Substitutions in a nanobody against a DUF882 domain-containing protein

A strand-borne phenylalanine stood out at the site on the target, a DUF882 domain-containing protein, offering a hydrophobic ring near several charged loops. The binder was a 126-residue nanobody. All structures and binding effects described here were inferred by computation, and none was measured.

Target sequence: MINDIKVSRNFKLYELESPDTHEVKIDKRMLSIIQTIRDYFQKPVIITSGYRTKEHNRAVGGVDNSYHTQGKAVDFFIKGIKPKELLRVSEYCGATGLGFYRGRHFIHIDIGKRRSWVKG

Starting nanobody: QVQLVESGGGLVQAGGSLRLSCAASGRTISTYTVGWFRQAQGKEREFVATITGGEGITYYTNSVKGRFTISRDDATNTVYLQMNSLKPEDTAIYYCAAVEGFQGGRYRDEEYYLYWGQGTQVTVSS

The predicted pose of the binder on its target:
Amino acid sequence: MINDIKVSRNFKLYELESPDTHEVKIDKRMLSIIQTIRDYFQKPVIITSGYRTKEHNRAVGGVDNSYHTQGKAVDFFIKGIKPKELLRVSEYCGATGLGFYRGRHFIHIDIGKRRSWVKG
Amino acid sequence: QVQLVESGGGLVQAGGSLRLSCAASGRTISTYTVGWFRQAQGKEREFVATITGGEGITYYTNSVKGRFTISRDDATNTVYLQMNSLKPEDTAIYYCAAVEGFQGGRYRDEEYYLYWGQGTQVTVSS
Repeated sequence: MINDIKVSRNFKLYELESPDTHEVKIDKRMLSIIQTIRDYFQKPVIITSGYRTKEHNRAVGGVDNSYHTQGKAVDFFIKGIKPKELLRVSEYCGATGLGFYRGRHFIHIDIGKRRSWVKG
Repeated sequence: QVQLVESGGGLVQAGGSLRLSCAASGRTISTYTVGWFRQAQGKEREFVATITGGEGITYYTNSVKGRFTISRDDATNTVYLQMNSLKPEDTAIYYCAAVEGFQGGRYRDEEYYLYWGQGTQVTVSS
């Protein structure tokens, strides 16, 4: 199995790979943030998008130079935790980019410029 | 909210074929990772196949490779499981499940999926 390696207490590398190539990049700060979020909630963090190759990013409608293509962004949810709470805790844990999507259960976080947005 | 409704189950002789459908409503399924799971009587529910959102990268459990094909039709907002060369061991309730996202990292784990259909029975007689 490719990338079947623990990279933190609760995360394996394959959870963060680009699915097209199995390539992975993950910034250590981003990894620390998602592990801290995991520790806070004591519930599985379900990553819906991690690293994206440029080709994968284009295929899924991502912007050019997305932080996902740099290993500096994660989209995720936690079952039973509302997106507003995920955003609040994520910011507390050090995320600086925070994306909310109306009608969806996941959020976007990154370690880029400090900003937040609502889409949809 | 995405809602999922399975159909296409039934009784079939061994060696036969069925096509299961997972019709989605509420959201466009093309940005969702969709999986099929099955549960035989007295057994734990198990992973069968997954197709990722976006590019539609596919994964299969070993026992169905070469016999089953998962596909997605964006025009009808439906995911299909084409099941060929059916065996009595394929008898189960088949469930479709979805989570919005493009990565298939934990695709085998039921906990990865947020939305579930009610299931459709497939029975393969000898």

Residues were numbered sequentially along each chain, without an antibody numbering scheme. At the start, the binder's CDR3 loop made most of the interface, with Val99 and Leu114 against that phenylalanine, target Phe77. CDR2 lay near target Pro19, Asp20 and His56, and CDR1 reached target Gly103.

Mutant 1. The variant carrying p.Arg27Tyr and p.Leu114Asn was predicted to bind worse than the starting design. In CDR1, Arg27 had hydrogen-bonded to the backbone of target Gly103, whereas tyrosine found no lasting partner. In CDR3, Asn114 still lay against target Phe77 and His105, but a polar amide probably suited those rings less than leucine did. This pair alone could not apportion the loss, and both substitutions were dropped.

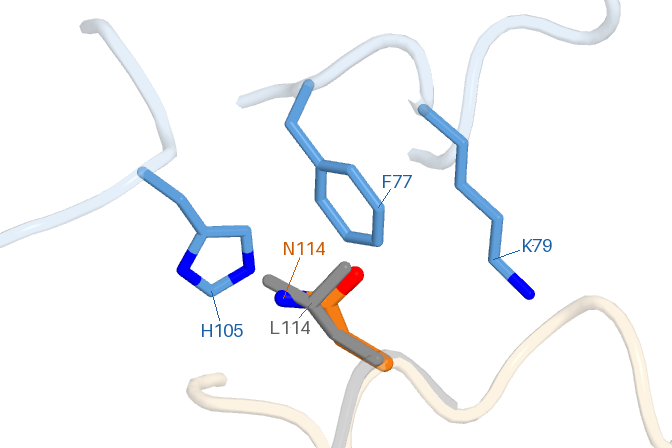
Binder p.Leu114Asn beside target Phe77, Lys79 and His105, with the old side chain gray, the new one orange and target residues blue. Here and below, any dashes link polar atoms that lie close in one sampled model; the description keeps to bonds found in a majority of the models.

Mutant 2. Introducing p.Tyr112Ala into the binder raised its predicted affinity. The CDR3 tyrosine had rested on target Ile46, while alanine only grazed target Ile46 and Phe77. Reduced contact did not explain the gain, though removing a bulky ring may have let the loop settle more comfortably. This became the best design so far.

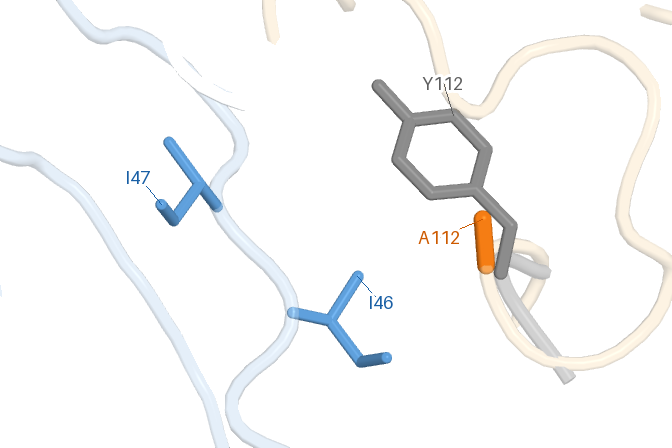
Binder p.Tyr112Ala beside target Ile46 and Ile47.

Mutant 3. After p.Phe102Asp, the computed affinity was lower. In CDR3, Phe102 had leaned on target His56 and Val60 and formed a main-chain hydrogen bond with target Thr48. Aspartate kept that bond, touched target Pro19 and hydrogen-bonded to His56, but lost Val60. Binder Arg106 also gained a bond to the backbone of target Val45. The added polar contacts apparently could not replace a hydrophobic ring, and Phe102 stayed.

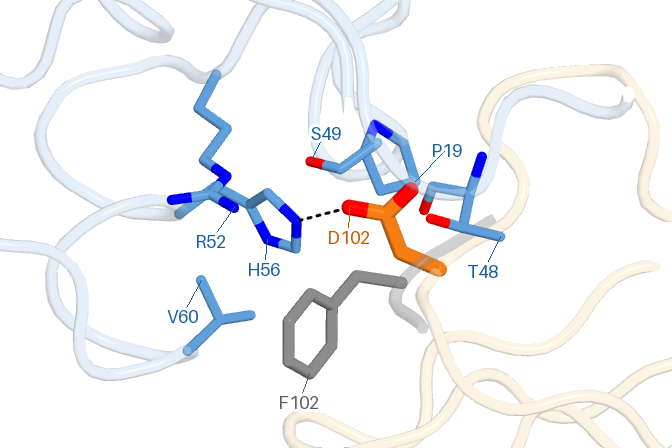
Binder p.Phe102Asp among target Pro19, Thr48, His56 and Val60.

Mutant 4. Were the binder to take on p.Glu55Gly and p.Phe102Tyr, the expected result would be little change in binding. In CDR2, Gly55 gave up glutamate's contacts with target His56 and Ala59, but also its unfavorable closeness to target Asp20. Tyr102 kept the backbone bond to target Thr48 and exchanged target His56 and Val60 for Pro19 and Glu17, hydrogen-bonding to the latter. Binder Gln103 lost its own backbone bond to Thr48. Gains and losses may have balanced, and neither substitution was kept.

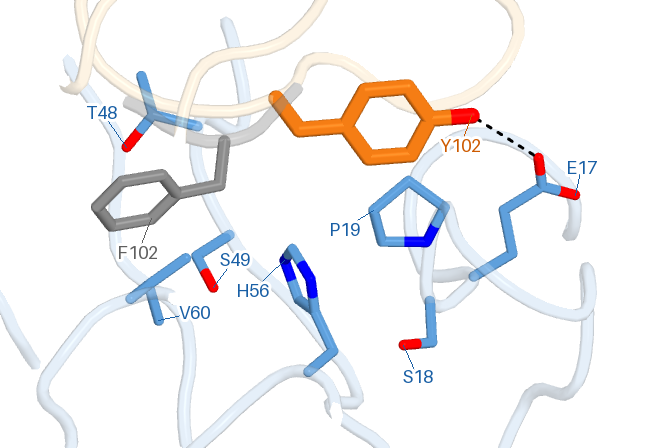
Binder p.Phe102Tyr among target Glu17, Pro19, Thr48, His56 and Val60.

Mutant 5. The variant carrying p.Gly105Pro and p.Leu114Lys was predicted to bind far worse. Gly105 in CDR3 had shared a backbone hydrogen bond with target Tyr14, and Leu114 had covered target Phe77, Lys79 and His105. The mutant could not be placed reliably on the target, so its contacts were unknown. Proline may have distorted the loop, or lysine may have been repelled by Lys79. Both were discarded.

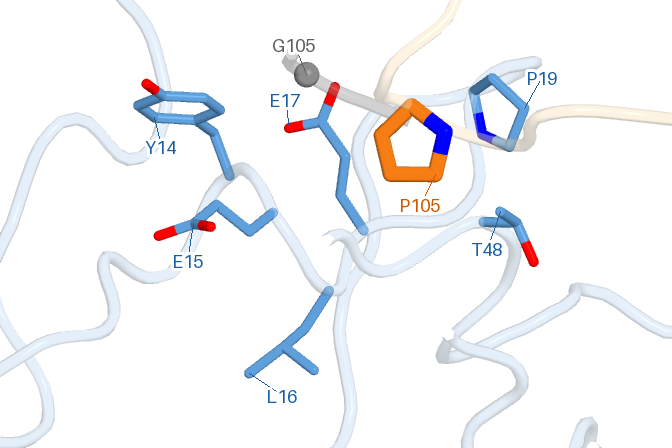
Binder p.Gly105Pro near target Tyr14, Glu15 and Glu17.

Mutant 6. Introducing p.Gly105Glu lowered the modelled affinity sharply. Glutamate lay against target Met1 and Tyr14, but the backbone bond to Tyr14 disappeared. Binder Phe102 also lost target Val60, and binder Gln103 lost its backbone bond to target Thr48. A side chain here seemed to displace the neighboring stretch of CDR3, so glycine was retained.

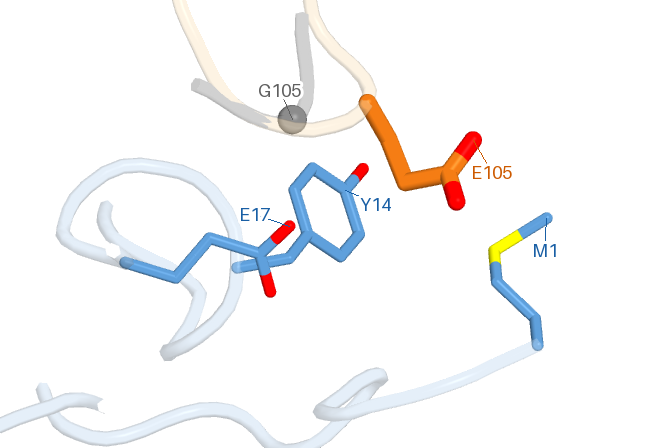
Binder p.Gly105Glu near target Met1, Tyr14 and Glu17.

Mutant 7. After p.Gln103Leu and p.Gly104Ser, the predicted affinity was higher. Leu103 lacked glutamine's backbone bond to target Thr48 and only brushed that strand. Gly104 had skimmed target Tyr14, Glu17 and Pro19, whereas serine sat against Glu17 and hydrogen-bonded to its backbone. This small polar anchor was a plausible source of the gain, but neither CDR3 substitution was tested alone. Both joined Ala112 in the best design so far.

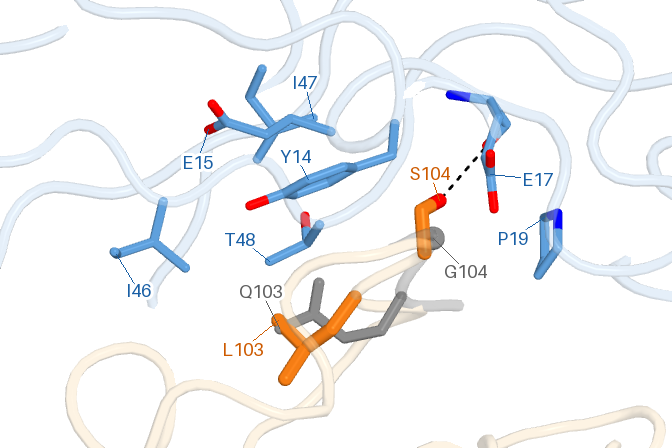
Binder p.Gln103Leu and p.Gly104Ser among target Tyr14, Glu17, Pro19, Ile46 and Thr48.

Mutant 8. Were the binder to take on p.Arg27Tyr alone, binding would be expected to stay about the same. In this background Arg27 only grazed target Gly103, and tyrosine made no persistent contact. This suggested that p.Leu114Asn had caused the loss in mutant 1, although Arg27 had then had a hydrogen bond to lose. Arginine stayed.

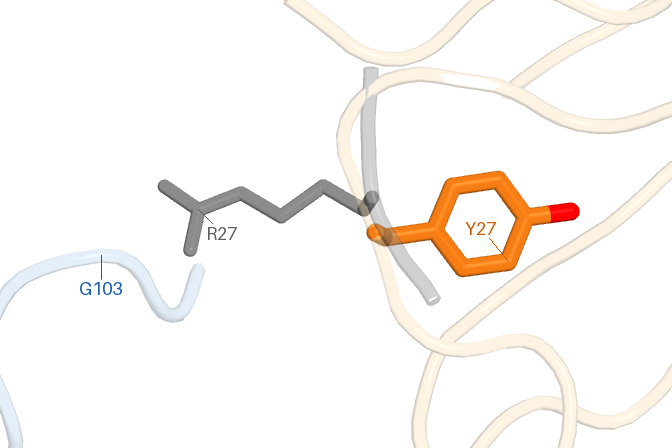
Binder p.Arg27Tyr near target Gly103.

Mutant 9. The p.Tyr113Arg variant was computed to bind far worse. Tyr113 in CDR3 had hydrogen-bonded to target Lys79 through its backbone, and no dependable binding arrangement emerged with arginine. A positive charge near Lys79, or the loss of a ring that supported the loop, might have been responsible. The substitution was rejected.

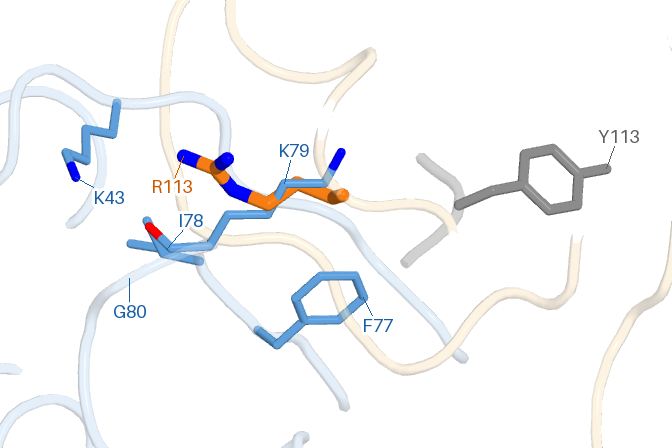
Binder p.Tyr113Arg, laid onto the earlier design's pose, near target Phe77, Ile78 and Lys79.

Mutant 10. Introducing p.Gly105Ser greatly lowered the predicted affinity. Serine touched target Tyr14 and hydrogen-bonded to target Glu17, but the backbone bond to Tyr14 was lost, and binder Ser104 no longer nestled against Glu17. Even a small side chain was costly, suggesting a tight space or a backbone shape suited to glycine, which was kept.

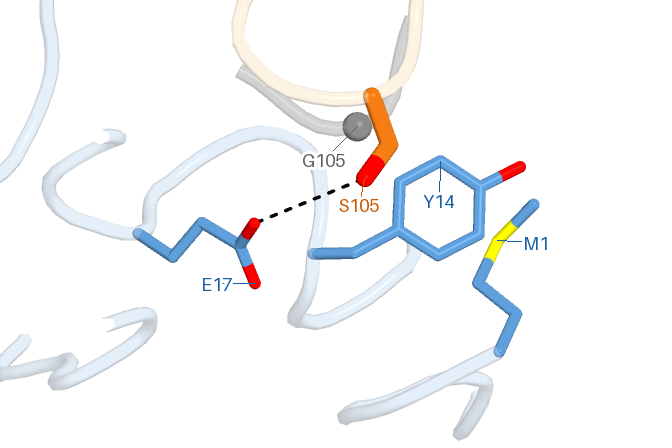
Binder p.Gly105Ser near target Met1, Tyr14 and Glu17.

Mutant 11. After p.Glu55Gly alone, the modelled affinity was about the same. Glu55 had hydrogen-bonded to target His56 and rested on His56 and Ala59, while sitting near the like charge of target Asp20. Glycine removed attraction and repulsion together, which may have cancelled, and binder Arg106 picked up contact with target Tyr14. The substitution was not carried forward.

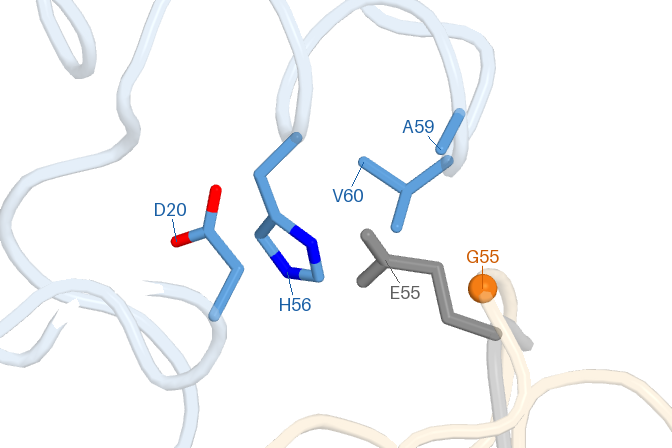
Binder p.Glu55Gly near target Asp20, His56 and Ala59.

Mutant 12. Were the binder to take on p.Glu55Asn, the predicted result would be essentially unchanged binding. The neutral amide kept a hydrogen bond to target His56 and avoided repulsion from target Asp20, but lost glutamate's packing against the target helix. The position appeared tolerant, and Glu55 remained.

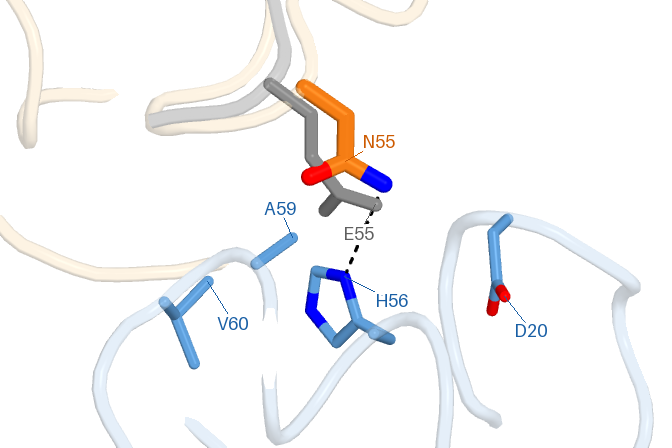
Binder p.Glu55Asn near target Asp20, His56 and Ala59.

Mutant 13. The p.Tyr113Trp variant was predicted to bind better. Tryptophan made the same backbone hydrogen bond to target Lys79 as tyrosine, so the contacts did not explain the gain. A larger ring may have braced CDR3, which would also fit the loss with arginine. Trp113 entered the best design so far.

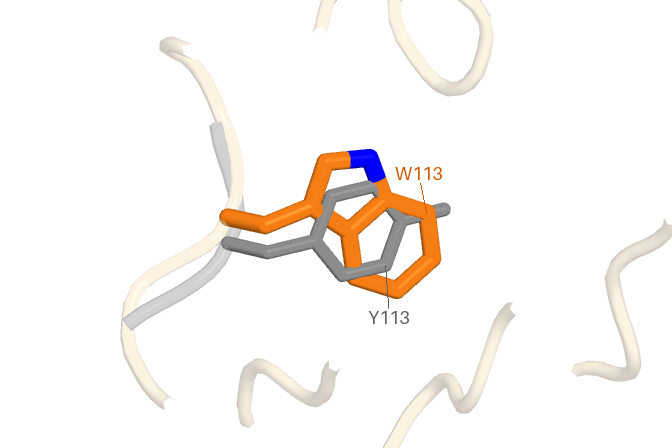
Binder p.Tyr113Trp, with no target residue close enough to be drawn.

Mutant 14. Introducing p.Ser104Asp lowered the computed affinity. Serine had held target Glu17. Aspartate instead lay against target Pro19, Ser49 and His56, hydrogen-bonding to Ser49 and His56 and pairing backbones with target Thr48. Binder Tyr59 gained packing against target Pro19, and binder Glu100 engaged target His105. However, binder Arg27 lost a bond to target Gly103, and binder Glu55 lost its bond to His56 and its proximity to target Asp20. The binder seemed to have shifted into a less favorable position, so Ser104 stayed.

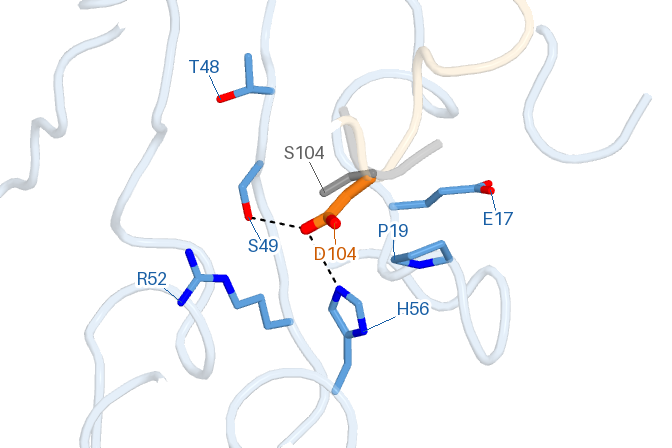
Binder p.Ser104Asp, with the old binder laid onto the new pose, among target Glu17, Pro19, Thr48, Ser49 and His56.

Mutant 15. After p.Glu100Asp and p.Gly105Asn, the predicted affinity was far lower. In CDR3, the shorter Asp100 still touched target Arg104 but lost the salt bridge to it and the contact with target Phe106. Asn105 touched target Tyr14 without glycine's backbone bond. Binder Tyr59 and Arg108 also parted from target His22 and Met1, respectively. Earlier mutants suggested that replacing Gly105 could have sufficed, leaving the cost of Asp100 unresolved. Neither was kept.

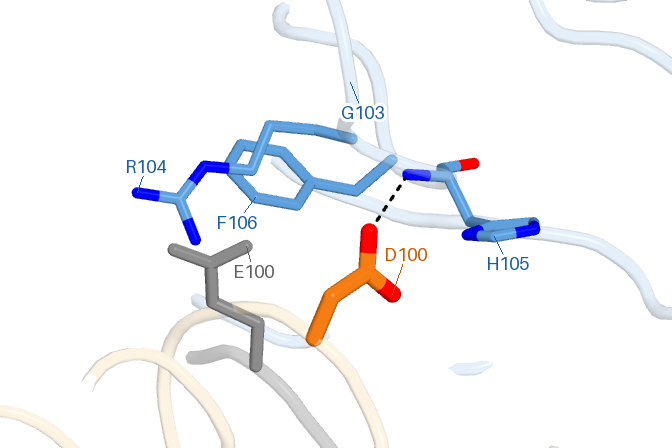
Binder p.Glu100Asp near target Arg104, His105 and Phe106.

Mutant 16. Were the binder to take on p.Phe102Val, the expected result would be weaker binding. Valine preserved the backbone bond to target Thr48 and the contact with target Pro19, but no longer reached target His56 or Val60. Hydrophobicity without the ring's reach appeared insufficient, and Phe102 was retained.

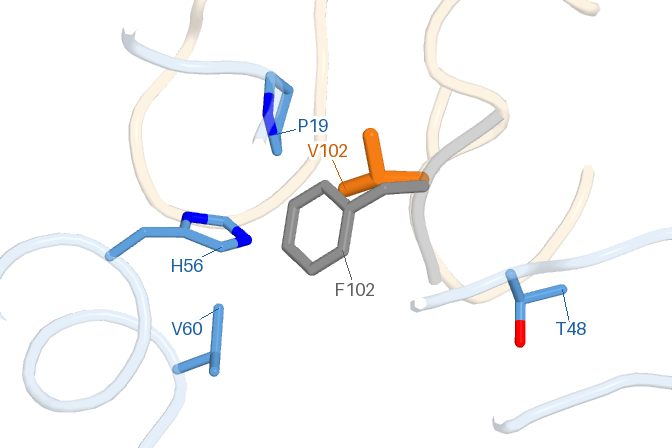
Binder p.Phe102Val among target Pro19, Thr48, His56 and Val60.

The best design overall was mutant 13, carrying p.Gln103Leu, p.Gly104Ser, p.Tyr112Ala and p.Tyr113Trp. It was predicted to bind far better than the start, with a confidently modelled interface.

Final nanobody: QVQLVESGGGLVQAGGSLRLSCAASGRTISTYTVGWFRQAQGKEREFVATITGGEGITYYTNSVKGRFTISRDDATNTVYLQMNSLKPEDTAIYYCAAVEGFLSGRYRDEEAWLYWGQGTQVTVSS

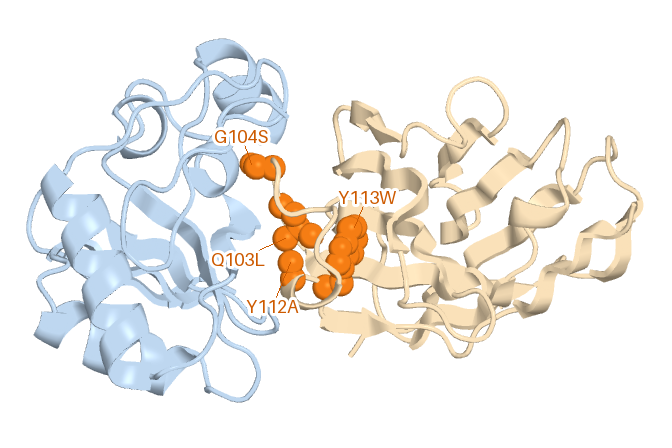
The whole final complex, with the target pale blue, the binder pale orange and side chains that differ from the start as orange spheres.

Against this target, the predictions favored a CDR3 held by backbone hydrogen bonds to target Tyr14, Thr48 and Lys79. Within that binder loop, they favored glycine at 105, an aromatic ring at 102, leucine and serine together at 103 and 104, a small residue at 112 and tryptophan at 113. With less direct evidence, they supported hydrophobic Leu114 against target Phe77, and Glu100 for its reach to target Arg104. Binder positions 27 and 55 tolerated the single substitutions tried. The predictions argued most strongly against replacing binder Gly105 or placing arginine at 113, and also against valine at 102 and aspartate at 102 or 104, even where new hydrogen bonds formed.